Designing a Minibinder Against a Paenibacillaceae Restriction Endonuclease

The target was a restriction endonuclease from Paenibacillaceae, or possibly one domain of it.

Target sequence: MSGKLTDTQLITADLHSLSGTDFERLMESYYKDQGYSVERIGGSGDSEVDLILRGKEGYKIAVQCKRWKQNVRNDTVLRLKAGKQVHGCYDAWIVTTSNFTNFARRDAERLNIKLINGIALENKLNAWKKKKRV

Starting binder sequence: MSLEEQLARAIRTDHQIQDALGELQKQLEALMEEEYEAEQQAQQGQGESAGRRARRQQQQAQLYAQLAYLEGLAEANQKVWDRLRDLIAEQRAQ

Computed backbone of the complex, before any changes:
Amino acid sequence: MSGKLTDTQLITADLHSLSGTDFERLMESYYKDQGYSVERIGGSGDSEVDLILRGKEGYKIAVQCKRWKQNVRNDTVLRLKAGKQVHGCYDAWIVTTSNFTNFARRDAERLNIKLINGIALENKLNAWKKKKRV
Amino acid sequence: MSLEEQLARAIRTDHQIQDALGELQKQLEALMEEEYEAEQQAQQGQGESAGRRARRQQQQAQLYAQLAYLEGLAEANQKVWDRLRDLIAEQRAQ
Repeated sequence: MSGKLTDTQLITADLHSLSGTDFERLMESYYKDQGYSVERIGGSGDSEVDLILRGKEGYKIAVQCKRWKQNVRNDTVLRLKAGKQVHGCYDAWIVTTSNFTNFARRDAERLNIKLINGIALENKLNAWKKKKRV
Repeated sequence: MSLEEQLARAIRTDHQIQDALGELQKQLEALMEEEYEAEQQAQQGQGESAGRRARRQQQQAQLYAQLAYLEGLAEANQKVWDRLRDLIAEQRAQ
């Protein structure tokens, strides 16, 4: 029997109580239900990309998931740019349970990297939960 | 030590590493603000010395190395956390 949290346990858990691996699994489940094909890259200590999404048009999106208490820094944004290129993705997104520093927002704007903070994420997950009627 | 106490320790370790990352992040942000201000003053003819700029860049590099080290520890500790959760669930299923 697997010791992994079920999808229901992941969906109902407080985001800050999840391990980083569980947060990645939650985001994988969320994006699959949004219609993406999702490949998890996580498990490597040096991976700058946690998920690769493929949409209806087939192009790839590199996603980094950050379960942090502290704001995400601009060096994370710069490293994801490199990871995007390594994995041949057209777009890159950072999703966090917290927020972003001003320098991170500046660099993400320059590099056309989408940033999703904890408030925006909670809104997305709440809408998702309503659709699943849980 | 029980698996539950080992898990509680791994969670406390994560919090400690996150707090240390936060402290180093404050230091890095302060140096980045100094860099930004120095660039603004250079545009107004009040440029800083090359030596001061070099020292700040060295300090930034040292902070990035420390952050990377702590991020590695957080990642390793996350694997311990996940394994312990799995073991506890397996034990309870018996």

All structures and effects on binding described here were predicted by computer, and none was measured.

The first design introduced Leu28→Gln/Ala89→Pro into the binder and ranked lower than the starting sequence. Neither could be placed reliably on the target, so no contact explained the difference. A polar residue in helix 1 and a proline in helix 2 may have unsettled the binder's own fold.

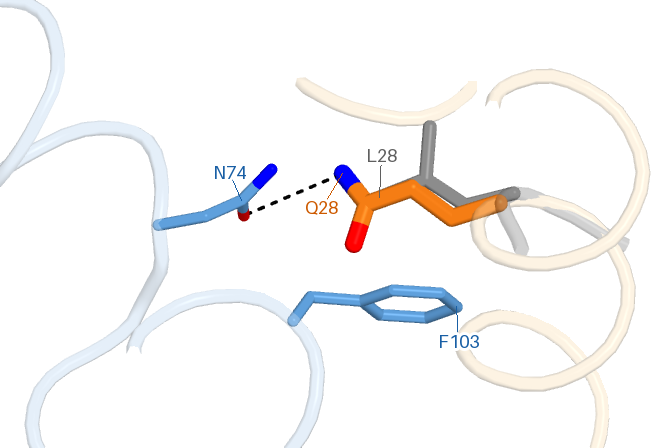
Leu28→Gln near target Asn74 and Phe103, with the old binder overlaid on the new pose; in the close-ups, old side chains are gray, new ones orange and target residues blue. The close-ups each come from a single predicted structure, whose polar contacts are dashed; the text goes by what most predictions agree on, which may be fewer bonds.

With Leu28→Pro/Glu71→Leu/Glu75→His, predicted affinity was lower than at the start. The binding mode remained uncertain. Proline tends to disrupt helices, but its effect could not be separated from the removal of two acidic side chains from helix 2.

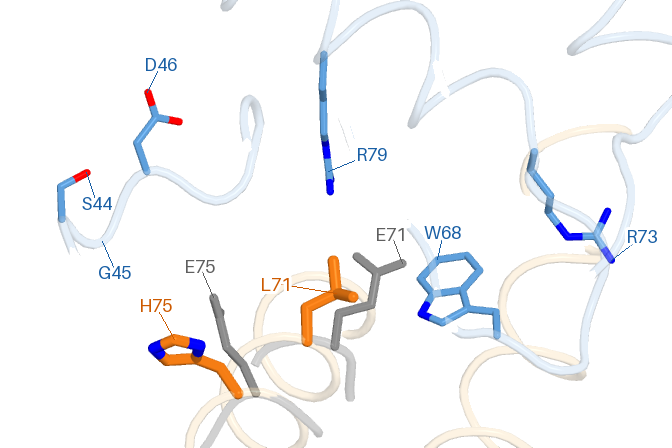
Glu71→Leu and Glu75→His, with target Gly45, Asp46, Trp68, Arg73 and Arg79.

Leu67→Phe/Glu75→Asn/Asp86→Glu, all in helix 2, also ranked below the starting binder. Together, the added aromatic ring, the neutral amide and the longer acid produced no dependable arrangement to interpret.

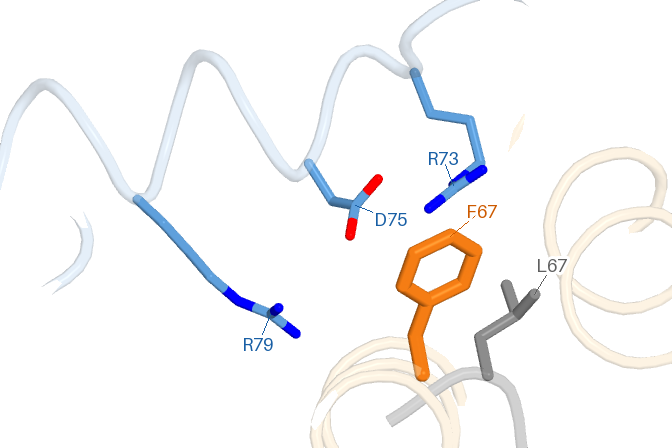
Leu67→Phe, with target Arg73, Asp75 and Arg79.

Predicted affinity fell with Leu67→Asp/Gln78→Ser/Arg85→Tyr. These mutations shifted helix 2 toward negative charge, but the binder still had no well-defined position, and the loss could not be traced to one residue.

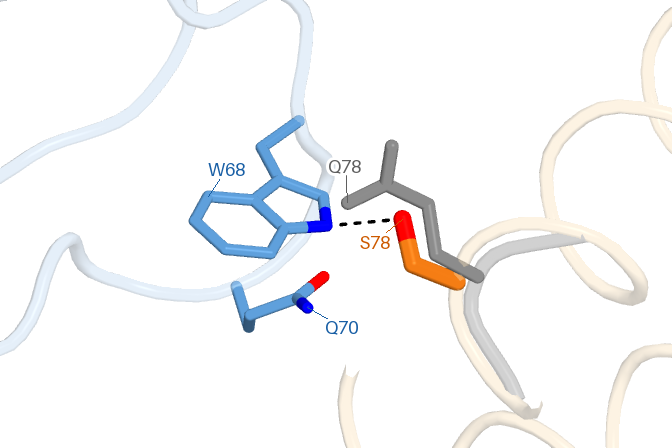
Gln78→Ser near target Trp68 and Gln70, with the old binder overlaid on the new pose.

The next design carried Met32→Trp/Leu67→Lys and ranked lower. It placed a bulky ring in helix 1 and a positive charge in helix 2, again without a trustworthy model of the complex.

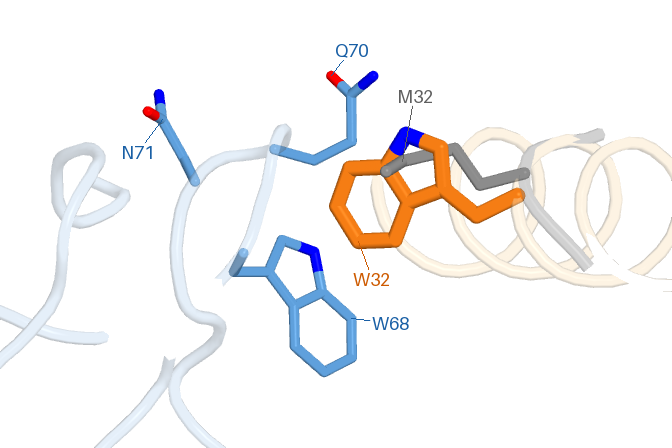
Met32→Trp near target Trp68, Gln70 and Asn71, with the old binder overlaid on the new pose.

For Glu29→Gln/Glu75→His/Arg85→Tyr, predicted affinity was lower as well. Replacing these charged residues left the docking unresolved, and the starting sequence remained the current lead.

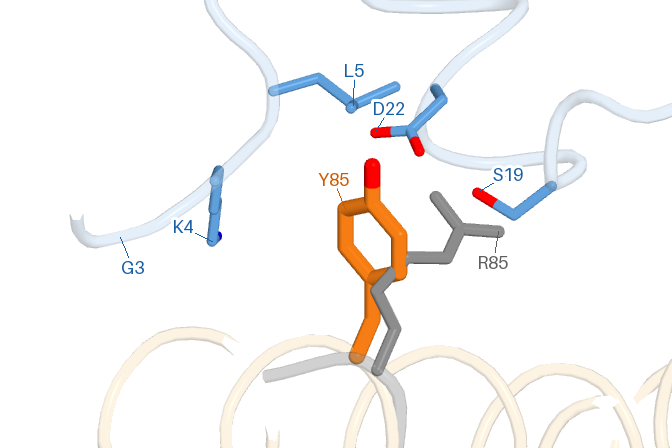
Arg85→Tyr, with target Gly3, Lys4, Leu5, Ser19 and Asp22.

Gln78→Asp/Arg85→Gln ranked far higher, and both mutations were carried forward. The binder now had a defined position. Its Asp78, in helix 2, lay against target Gly20 and formed hydrogen bonds to the backbone of Gly20 and Thr21 and to the Thr21 side chain. A short carboxylate is well suited to accepting hydrogen bonds from backbone amides near the start of a helix, which may explain the fit. Binder Gln85 rested against target Gly3, and removing the arginine may have eased repulsion from nearby target Lys4. Neither mutation was tested alone, so the gain belonged to the pair.

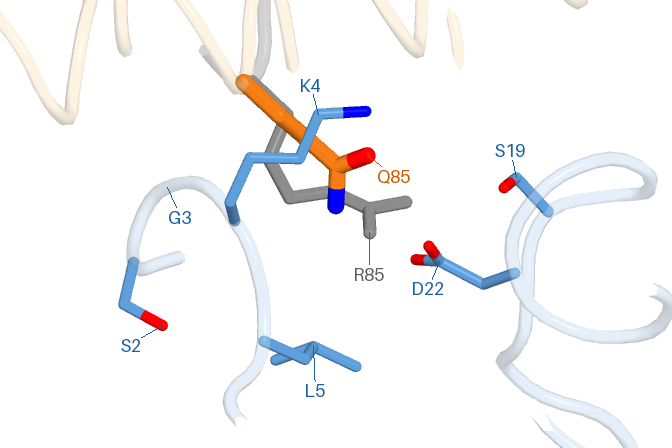
Arg85→Gln, with target Ser2, Gly3, Lys4, Ser19 and Asp22.

Adding Gln16→Arg/Leu24→Pro/Asp82→Asn raised predicted affinity and gave a new current lead. Binder Asp82 had formed a salt bridge with target Lys4 but also sat close to the like charge of target Asp22. Asn82 gave up the bridge, avoided the repulsion and hydrogen-bonded to target Ser19 while staying against Thr21.

Binder positions 16 and 24, in helix 1, had no persistent target contact before or after, yet other contacts shifted. Binder Gln18 gained a hydrogen bond to the backbone of target Lys69, binder Leu21 moved from target Gln70 to Trp68, and binder Leu67 settled against target Arg73. The benefit could therefore have come from the neutral amide, from a reseating of the helices, or from both.

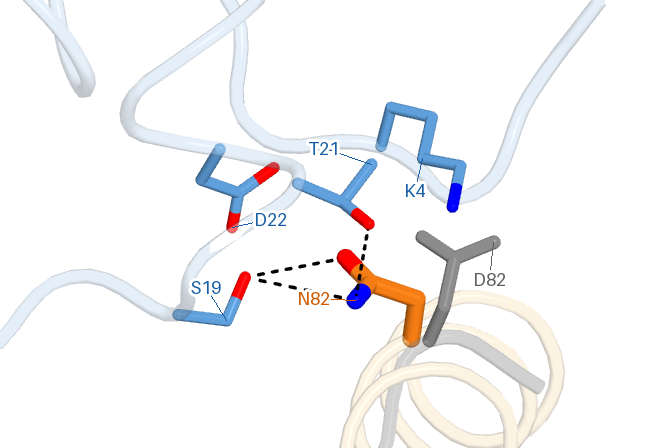
Asp82→Asn, with target Lys4, Ser19, Thr21 and Asp22.

The single mutation Glu75→Lys ranked higher and was kept. The binder's glutamate had made no lasting contact, and the lysine only grazed target Gly45, while a salt bridge between binder Asp86 and target Lys4 disappeared. These contacts did little to explain the gain. One possibility was that a positive charge better suited the target loop, which also carries Asp46.

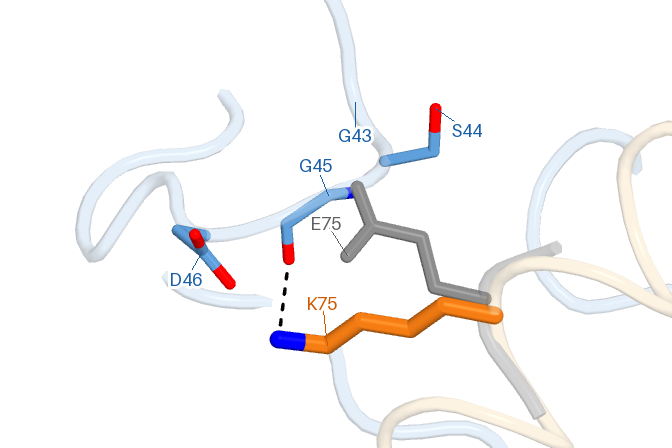
Glu75→Lys, with target Gly43, Ser44, Gly45 and Asp46.

Predicted affinity fell sharply with Asp14→Glu/Glu29→Phe, and the binder could no longer be positioned with confidence. In the current lead, binder Asp14 formed a salt bridge with target Arg67, and binder Glu29 lay against target Thr101. The longer acid may have spoiled the geometry of the bridge, or the rigid ring may have fitted poorly beside the threonine. This design could not distinguish the two explanations.

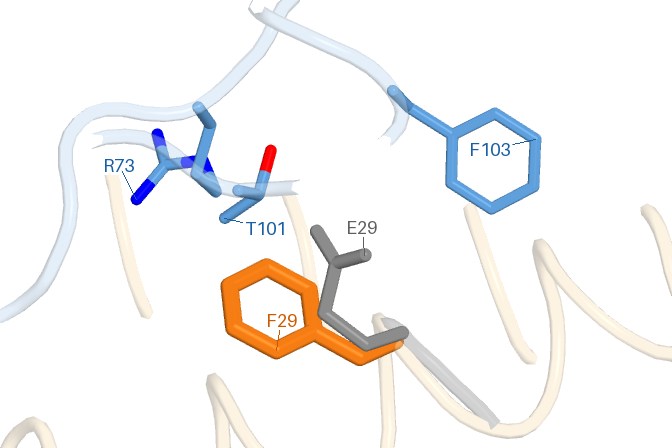
Glu29→Phe near target Arg73, Thr101 and Phe103, with the variant overlaid on the earlier design's pose.

Gln18→Ser/Glu33→Ser/Asp86→Glu ranked below the current lead. Binder Gln18 had lain across target Trp68 and Lys69 and hydrogen-bonded to the Lys69 backbone. Serine still touched Lys69 and kept a main-chain hydrogen bond to target Gln70, but lost both the Trp68 contact and the bond to Lys69. Binder Ser33 retained little of the glutamate's contact with target Phe103. At binder position 86, a glancing contact with target Lys4 gave way to packing against Gly3.

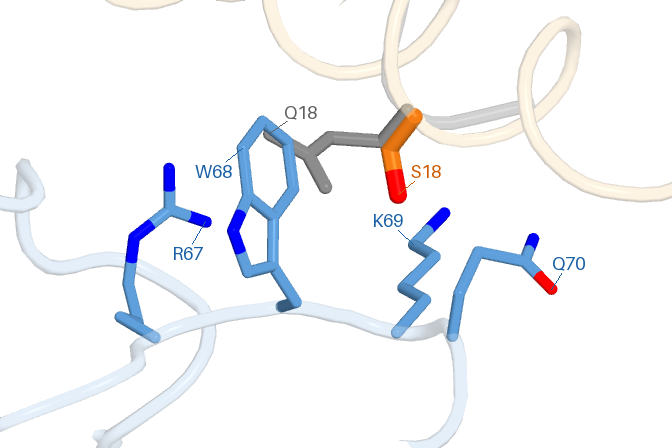
Gln18→Ser in the triple mutant, with target Arg67, Trp68, Lys69 and Gln70.

Gln18→Ser alone also lowered predicted affinity. The binder's serine preserved only the hydrogen bond to target Gln70, which ran through its backbone and needed no particular side chain. A new contact between binder Ala74 and target Trp68 did not compensate. With the mutation isolated, glutamine's length appeared to matter, letting it both cover the loop and reach its backbone.

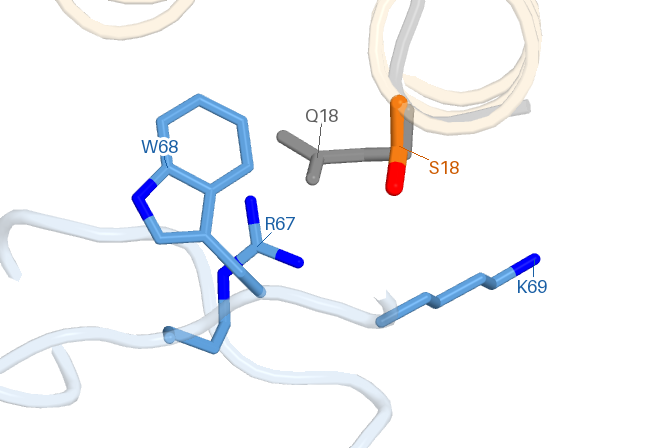
Gln18→Ser alone, with target Arg67, Trp68 and Lys69.

When Glu33→Phe was tried, the design ranked lower. Binder Glu33 had rested against target Phe103, whereas the new ring hardly reached it. Pairing aromatic rings requires the right geometry, and the flexible glutamate probably followed this surface more easily. Serine, much smaller, had likewise made only marginal contact.

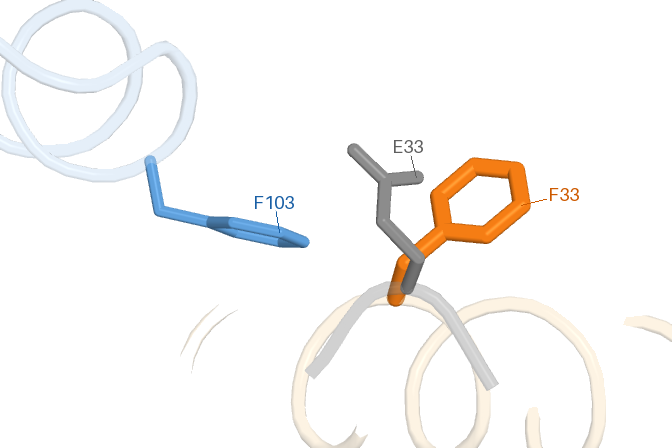
Glu33→Phe, with target Phe103.

Leu67→Ile produced a large fall in predicted affinity. Binder Leu67 had packed against target Arg73, and isoleucine only brushed it. The two residues have the same size and similar hydrophobicity, but isoleucine branches nearer the backbone, so shape was the likely cause. Phenylalanine, aspartate and lysine here had also appeared in lower-ranking designs, although with other mutations and without a defined interface.

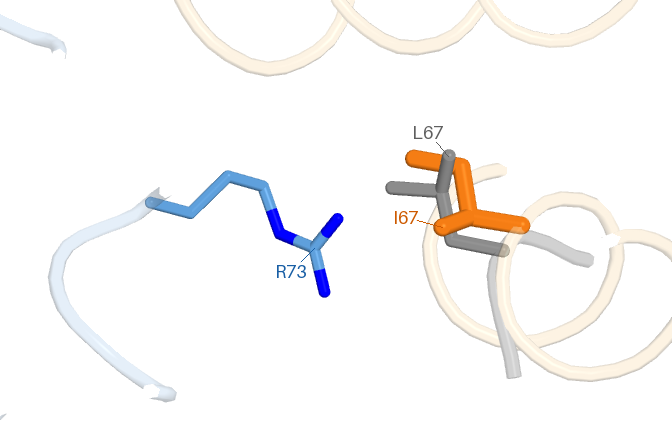
Leu67→Ile, with target Arg73.

With Glu37→Arg/Tyr64→Arg, predicted affinity rose, and this design became the current lead. Binder Tyr64 had simply leaned on target Asp75, whereas Arg64 formed a salt bridge with it. The arginine also came near the like charge of target Arg73, and binder Gln25 lost a hydrogen bond to that residue. The new bridge plausibly outweighed these costs. Binder position 37 had no sustained contact in either form, but an indirect effect of its charge reversal could not be excluded.

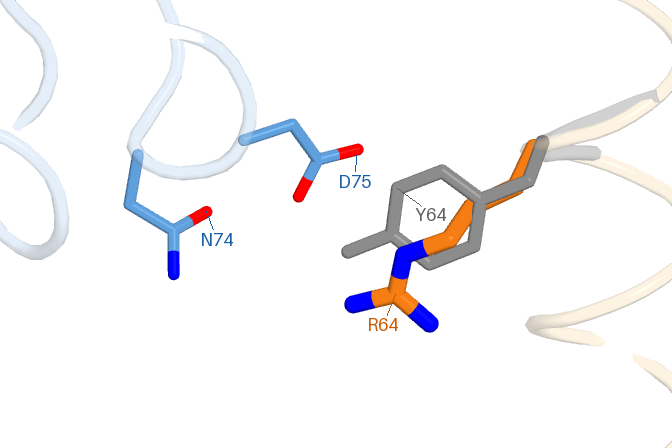
Tyr64→Arg, with target Asn74 and Asp75.

Tyr36→Phe/Glu71→Ile/Asp78→Ser ranked far lower than the current lead, and the predicted binding mode became unreliable. Binder Tyr36 had lain against target Phe103 and Arg106. Binder Glu71 had contacted target Trp68 and formed a salt bridge with Arg73, while binder Asp78 had hydrogen-bonded to target Gly20 and Thr21. Losing the two carboxylates seemed more disruptive than losing the tyrosine hydroxyl, but the individual effects were not resolved.

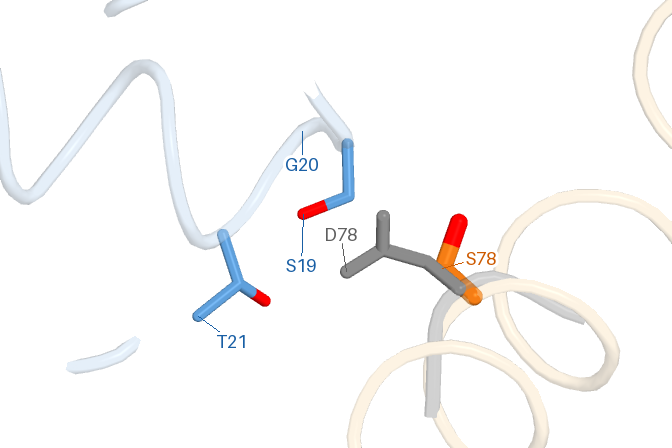
Asp78→Ser near target Ser19, Gly20 and Thr21, with the variant overlaid on the earlier design's pose.

The best design overall combined Gln16→Arg/Leu24→Pro/Glu37→Arg/Tyr64→Arg/Glu75→Lys/Gln78→Asp/Asp82→Asn/Arg85→Gln. It ranked far higher than the starting binder, and its interface was predicted with confidence.

Final binder sequence: MSLEEQLARAIRTDHRIQDALGEPQKQLEALMEEEYRAEQQAQQGQGESAGRRARRQQQQAQLRAQLAYLEGLAKANDKVWNRLQDLIAEQRAQ

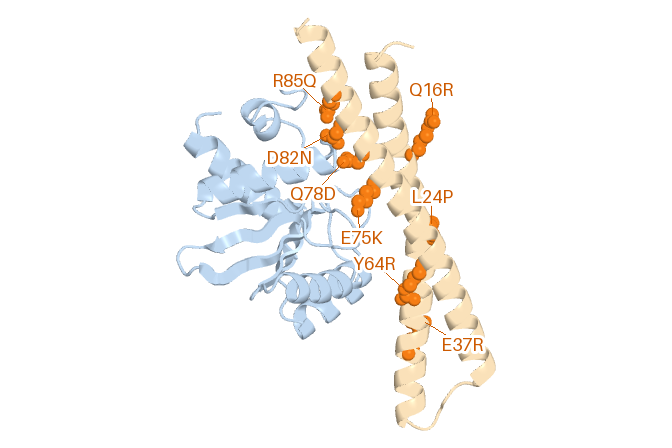
The final complex, with the target in pale blue, the binder in pale orange and side chains that differ from the start as orange spheres.

Along binder helix 2, the predictions favored a short acid at position 78 to hydrogen-bond with target Gly20 and Thr21, neutral amides at 82 and 85, and Trp81 against target Leu18 and Ser19. They favored positive charges at binder position 64, opposite target Asp75, and at binder position 75, where lysine in the final model hydrogen-bonded to the backbone of target Gly43 and Gly45. Target Arg73 was met by the shape of binder Leu67 and the charge of binder Glu71.

Along binder helix 1, the favored design placed the acids Asp14 and Asp19 opposite target Arg67 and Lys69, and the long polar Gln18 across target Trp68 and Lys69. Binder Leu21 joined Glu71 and Ala74 at target Trp68, while binder Met32 and Tyr36 covered target Phe103. Several of these residues were never varied alone, so their roles rested on modelled contacts.

The clearest things to avoid in the binder were isoleucine at 67, a short serine at 18 and phenylalanine at 33, each of which lowered predicted affinity by itself. The predictions also strongly disfavored changing Asp14 and Glu29 together, and stripping the acids from 71 and 78 along with the hydroxyl from Tyr36.